# Side-chain preferences of a nanobody against Cas2

The site considered here on the bacterial CRISPR-associated endoribonuclease Cas2 mixes acidic and basic side chains with nonpolar patches and exposed backbone. A binder must cover the nonpolar surface while compensating every polar group that it removes from water. The variants below are single edits to a nanobody facing this problem, each made on and compared with the best design so far, the incumbent. All complexes are modeled, and the outcomes are predictions drawn from them rather than measurements.

Target sequence: MDLLVAYDVETVTPEGQRRLRRVARICEAYGHRVQESVFVVVCRETDKVRFVAALQEVIDPTQDSVRIYRLPAYALNDVEHLGKSRPVDPRGALVI

Starting nanobody: QLQLVESGGGLVQAGGSMRLSCAASGTFDILTMGWHRQAPGKQRELVAKILNGMTFYDDSVKGRFTISRDNTKNTVYLQMNSLKVEDTAVYYCAAILRSDPLDDYWGQGTQVTVSS

In silico complex, binder last:
């Protein structure tokens, strides 16, 4: 399944900055960054369960939020890019 | 502990090709494998990674490098074509275990030198 993950972590304190780094690292493990706080995740159902559990262990639910959107199967191949250059579609790197 | 063993580095002329391999020892359930590189005087940077059949590349290697994984051997490969002098670096294999996504495991590195 393909997921779009967007997060907002409070970073005013050193504790918040540490949570941000840990959230980003978990998202990097399961996916690829497409914006500063937005990742695409490609996973199996069991991977999603582990991914969610890992994020829950790290975030502060009183200060942080994470939104996880399930995408249709082909959505990651149908992306319009405007502005500054960045990595092509995560699956498009296989094609050029 | 998980051990990563790189092979395949060496000297190659610009425009040439080289294939790196990285084998993971043991029976670990690996979520992500990838390649990083460190040129002299620069910070280590991601070159390519593969997870759940999805691949990602740094812009500087897009179209020239291909990462692949042998699912039966926990081995990752980096096929490097159209090599440039700028690709000269120590290349490191990296892995993330499914059981602990906050820890990275690294190989000892293999030197790739591209001469003009």
């Amino acid at each position: 399944m393909d997921l779009l993950v967007a997060y907002d972590v409070e970073t005013v304190t050193p504790e918040g900055q540490r949570r941000l780094r840990r959230v980003a690292r978990i998202c990097e493990a399961y996916g690829h960054r497409v914006q500063e706080s937005v990742f695409v995740v490609v996973c199996r159902e069991t991977d999603k369960v582990r991914f969610v559990a890992a994020l829950q262990e790290v975030i502060d639910p009183t200060q942080d939020s994470v939104r996880i959107y399930r995408l249709p199967a082909y959505a990651l191949n149908d992306v319009e890019h405007l502005g500054k250059s960045r990595p092509v579609d995560p699956r498009g790197a296989l094609v050029i | 502990q998980l051990q990563l063993v790189e092979s395949g580095g060496g000297l190659v002329q610009a425009g040439g090709s080289m294939r790196l391999s990285c084998a993971a020892s043991g029976t670990f359930d690996i979520l992500t494998m990838g390649w990083h590189r460190q040129a002299p005087g620069k910070q280590r940077e991601l070159v390519a990674k593969i997870l759940n059949g999805m691949t990602f590349y740094d812009d500087s290697v897009k179209g020239r490098f291909t990462i692949s994984r042998d699912n039966t051997k926990n081995t990752v490969y980096l096929q490097m074509n159209s090599l440039k002098v700028e690709d000269t670096a120590v290349y490191y294999c990296a892995a993330i275990l499914r059981s602990d996504p906050l820890d990275d495991y690294w190989g000892q590195g293999t030197q790739v030198t591209v001469s003009s």

Numbering is sequential along each chain and follows no antibody scheme. Every edit is to the binder.

Variant 1. M54R, in CDR2, gives a predicted gain and becomes the incumbent. Methionine rests against target V42, and arginine keeps that contact while adding a salt bridge to target D2. The benefit probably comes from pairing an aliphatic stem, suited to the valine, with a cationic tip that reaches the carboxylate.

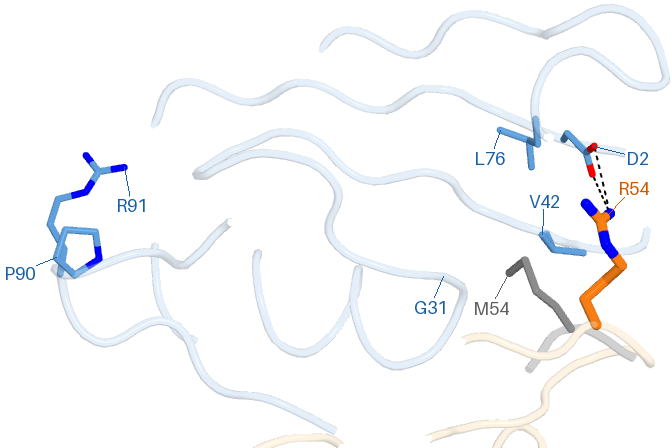
The M54R edit near target D2 and V42, with the old side chain in gray, the new one in orange and target residues in blue. Each close-up shows one of several predicted models, with close polar atoms joined by dashes; the text follows the consensus of the predictions, so the two can differ.

Variant 2. K49S, also in CDR2, is expected to reduce affinity sharply. Lysine forms a salt bridge with target E28, donates hydrogen bonds to the backbone of target E28 and G31, and lies against target H32. With serine, the complex cannot be modeled reliably. Such a short, neutral side chain presumably cannot replace these interactions.

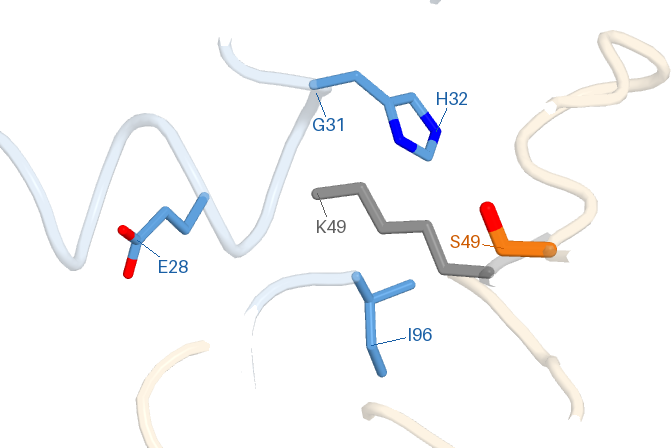
The K49S edit with target E28, G31 and H32.

Variant 3. L51N, in CDR2, yields a poorer predicted binder. Leucine covers target Y30, G31 and V42, whereas asparagine only grazes target A29, Y30 and V42. A polar amide appears ill suited to this largely nonpolar patch, where it gains no hydrogen bond to offset the lost packing.

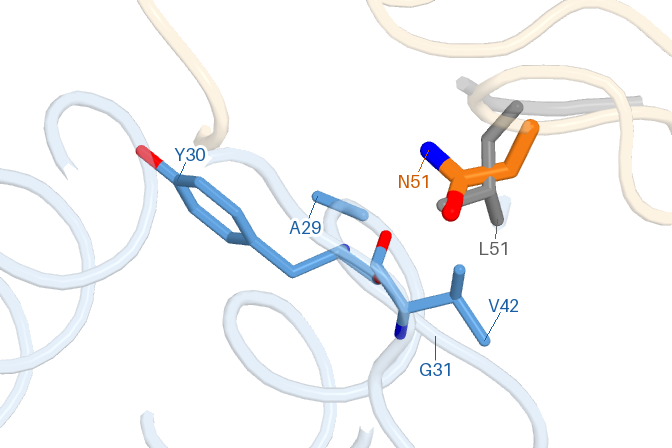
The L51N edit with target A29, Y30, G31 and V42.

Variant 4. L31F, in CDR1, brings a large predicted loss. Leucine sits against target A29 and Y30 at the end of a helix. The variant has no dependable placement on the target, so crowding by the rigid ring is only a possible explanation.

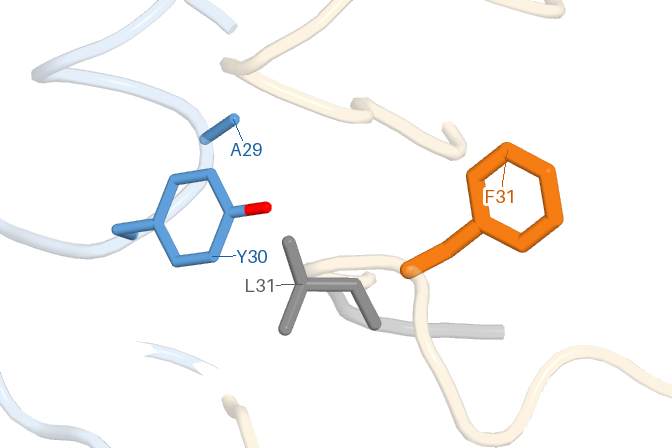
The L31F variant laid onto the earlier design's pose, beside target A29 and Y30.

Variant 5. With L51V, predicted binding is stronger, and the edit is carried forward alongside M54R. Valine retains the contacts with target Y30 and G31 but gives up the one with target V42. The contacts alone do not explain a gain, although a compact, β-branched side chain may fit with less strain or lose less freedom on binding.

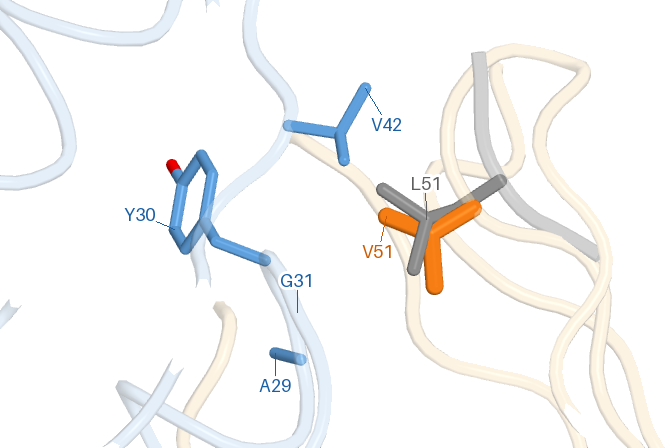
The L51V edit with target A29, Y30, G31 and V42.

Variant 6. V51M ranks far lower than the incumbent. Methionine touches target Y30 and G31 just as valine does, so no change of partners accounts for the result. Its longer, more flexible chain may be costly to accommodate, and hydrophobicity alone seems insufficient here.

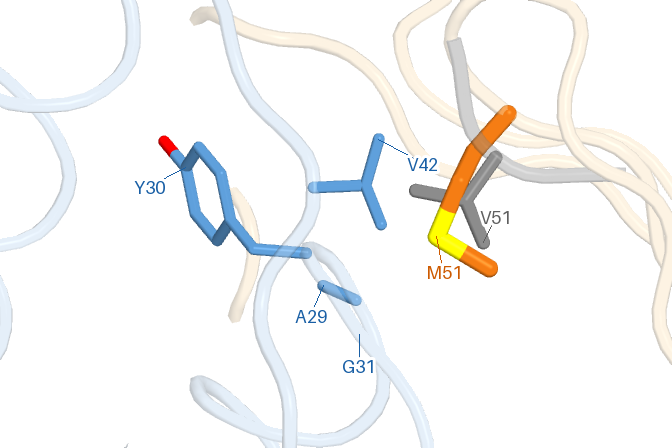
The V51M edit beside target Y30 and G31.

Variant 7. K49R produces a predicted loss. Arginine preserves the hydrogen bonds to the backbone of target E28 and G31, but not the salt bridge to E28 or the packing against target H32. Elsewhere, binder V51 parts from target G31, and binder I96 from target I96. Since the charge is unchanged, the likely difference is geometric: lysine's small ammonium group can satisfy a cluster of acceptors that a broad, planar guanidinium fits less well.

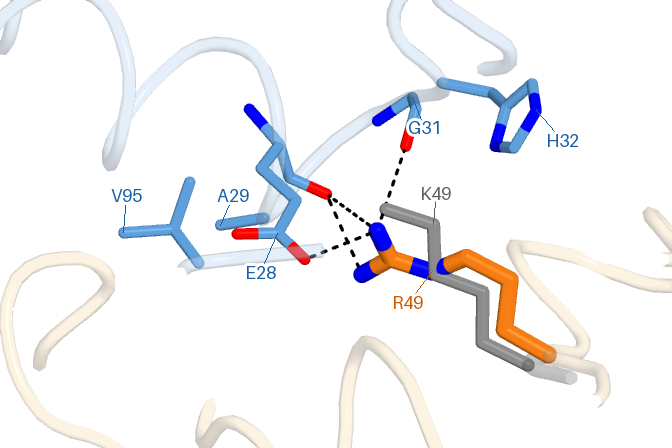
The K49R edit with target E28, G31 and H32.

Variant 8. D104R, in CDR3, is expected to enhance affinity and joins M54R and L51V in the incumbent. Aspartate, though paired with target R25 in the starting design, makes only glancing contact with target R25 and I96 by this stage. Arginine lies along both residues and hydrogen-bonds to their backbones, which apparently outweighs placing its positive charge near that of R25. Binder V51 and I96 lose the same contacts as in variant 7, suggesting that those contacts are dispensable.

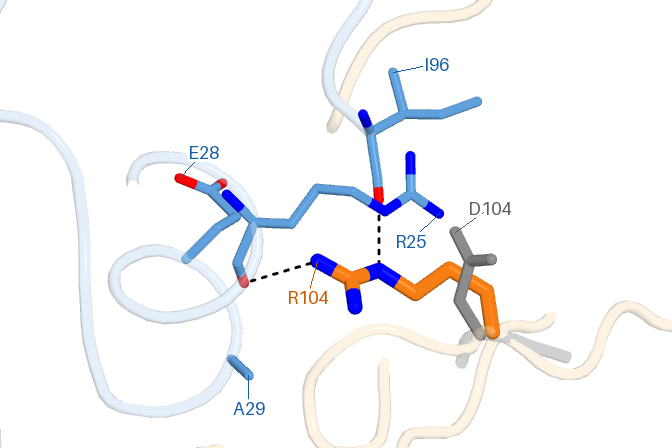
The D104R edit with target R25, E28, A29 and I96.

Variant 9. D58L, in CDR2, leaves predicted binding essentially unchanged, and aspartate is retained. The edit removes a salt bridge to target R86, and leucine finds no lasting partner. This ion pair with a target loop may contribute little, as is common when water competes for both charges.

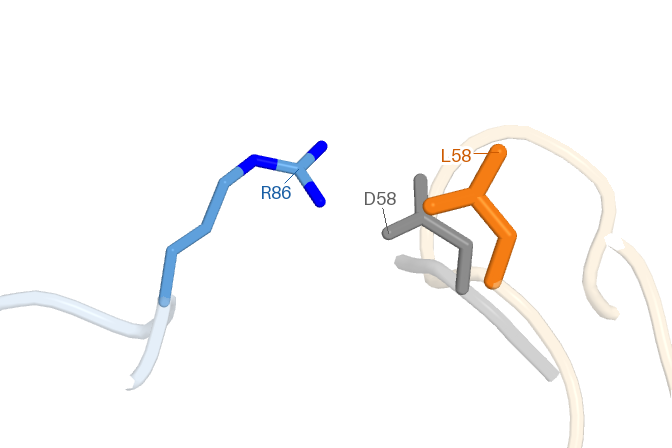
The D58L edit with target R86.

Variant 10. For L31H, predicted binding is weaker. Histidine keeps the contact with target Y30, exchanges target A29 for D47, and hydrogen-bonds to the backbone of target V42. Binder N52 meanwhile loses its hydrogen bonds to target V42 and D47 and instead rests against target V42 and C43. Binder D29 gains a salt bridge to target R44, while binder L102 leaves target R22. Histidine seems to compete for its neighbor's partners, but the cost cannot be assigned to any one of these shifts.

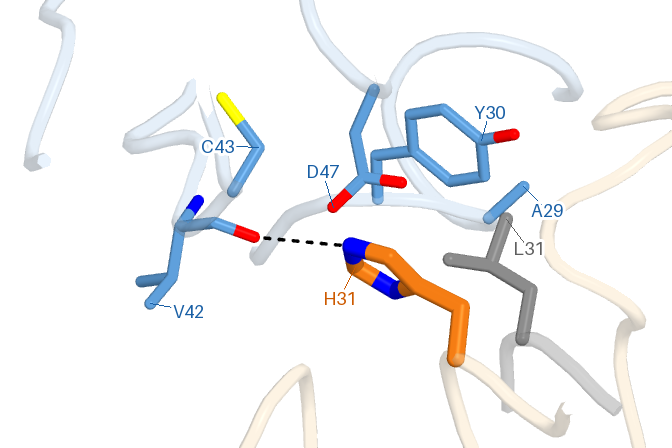
The L31H edit with target A29, Y30, V42 and D47.

Variant 11. R104I ranks lower. Isoleucine makes no persistent contact, forfeiting both the packing and the backbone hydrogen bonds that arginine has with target R25 and I96. Relief from the nearby like charge does not appear to compensate, which supports the inference that reach and hydrogen-bond donors matter more at this position.

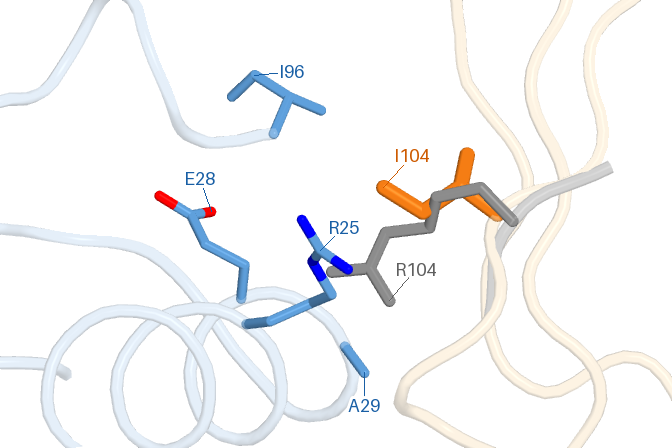
The R104I edit beside target R25 and I96.

Variant 12. V51Y is a poorer predicted binder than the incumbent. Valine now touches only target Y30, whereas tyrosine also reaches target G31 and V42 and hydrogen-bonds to target H32. Binder F56, however, loses its packing against target V40 and V42. The larger ring plausibly gains its contacts at the expense of this neighbor.

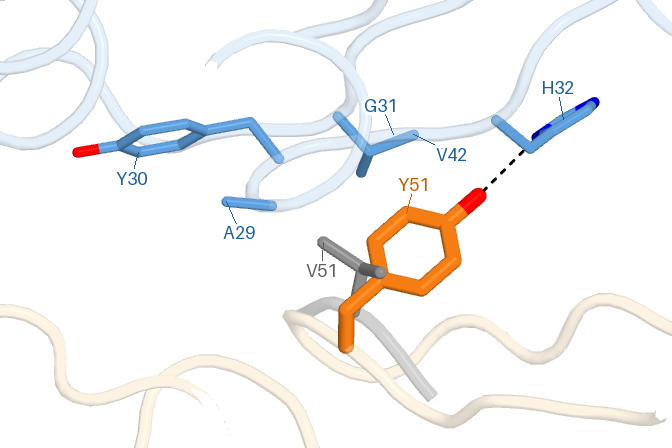
The V51Y edit with target Y30, G31, H32 and V42.

Variant 13. L31F, now made on a design carrying L51V and D104R, again gives a predicted loss, though a less severe one than in variant 4. This time the ring can be placed, against target Y30 and D47. Like histidine, it lacks leucine's contact with target A29, which may contribute to the deficit.

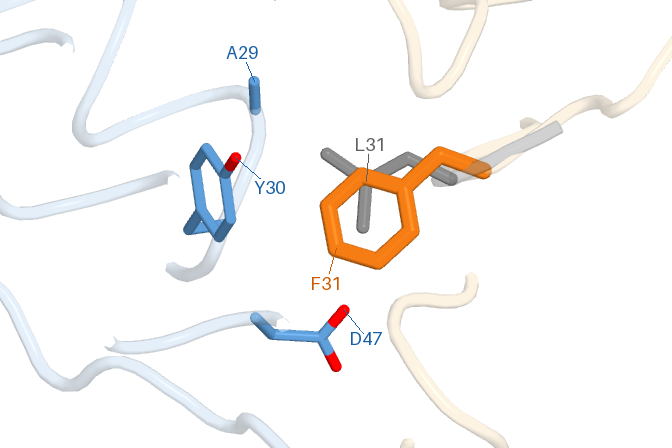
The L31F edit with target A29, Y30 and D47.

Variant 14. D58T ranks about level with the incumbent and is not adopted. Threonine gives up the salt bridge to target R86 and forms no stable contact in its place. A small polar residue thus fares like nonpolar leucine, reinforcing the view that the bridge adds little.

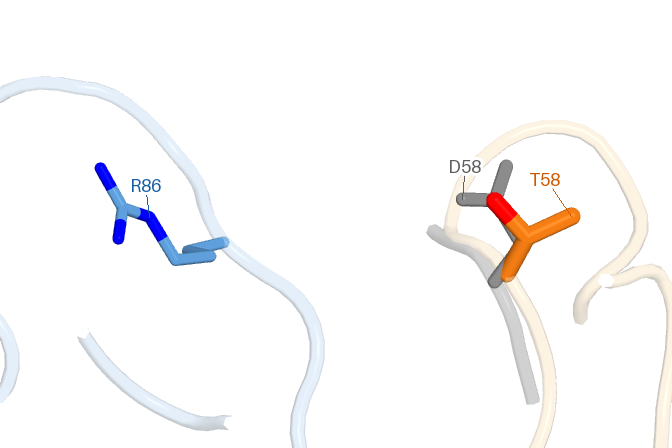
The D58T edit with target R86.

Variant 15. L31T is expected to reduce affinity. Threonine still touches target Y30 but no longer target A29, and new packing by binder R98 on target R44 and binder P101 on target I26 does not make up the difference. Smaller and larger replacements both lose the alanine, suggesting that leucine has the shape to span the pair.

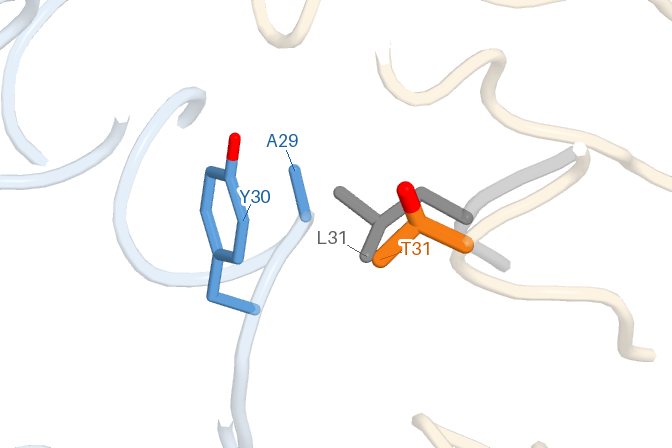
The L31T edit with target A29 and Y30.

Variant 16. N52V, in CDR2, has no appreciable effect on predicted binding, so asparagine stays. Its hydrogen bonds to target D47 and the backbone of target V42 give way to valine's packing against target V42 and R44, while binder F56 loses touch with target V40. The exchange may be roughly even because an amide must shed water to form its bonds.

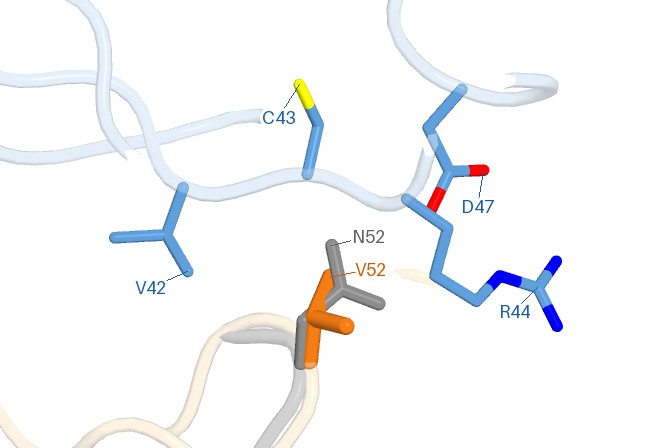
The N52V edit with target V42, C43, R44 and D47.

The best design overall is variant 8, which carries M54R, L51V and D104R. It ranks far higher than the starting nanobody, and its interface is modeled with confidence.

Final nanobody: QLQLVESGGGLVQAGGSMRLSCAASGTFDILTMGWHRQAPGKQRELVAKIVNGRTFYDDSVKGRFTISRDNTKNTVYLQMNSLKVEDTAVYYCAAILRSDPLDRYWGQGTQVTVSS

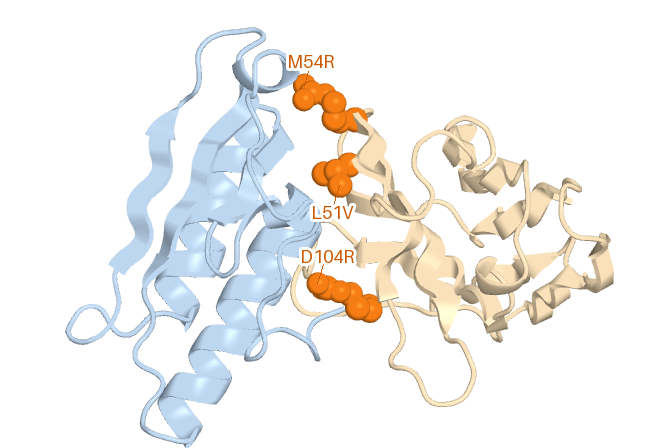
The final complex, with the target in pale blue, the binder in pale orange and the side chains that differ from the start as orange spheres.

The predictions favor a binder that fits closely around target residues E28 to H32, where a helix gives way to a strand. Lysine is preferred at binder position 49, where it engages both a carboxylate and the backbone. Position 31 favors leucine, which spans target A29 and Y30, and position 51 favors compact, nonpolar valine. Around this core, long cationic side chains do well: binder R54 reaches target D2, and binder R104 bonds to the target backbone despite a nearby positive charge. Binder T32, F56, R98, P101 and L102 also line the modeled interface, but their preferences are untested.

The predictions argue against serine or even arginine at binder position 49, aromatic or small polar residues at 31, polar, long or bulky residues at 51, and shorter side chains without hydrogen-bond donors at 104. Positions 52 and 58 tolerate the replacements examined. At this site, predicted affinity appears to depend more on the shape and reach of each side chain than on added contacts or simple charge matching.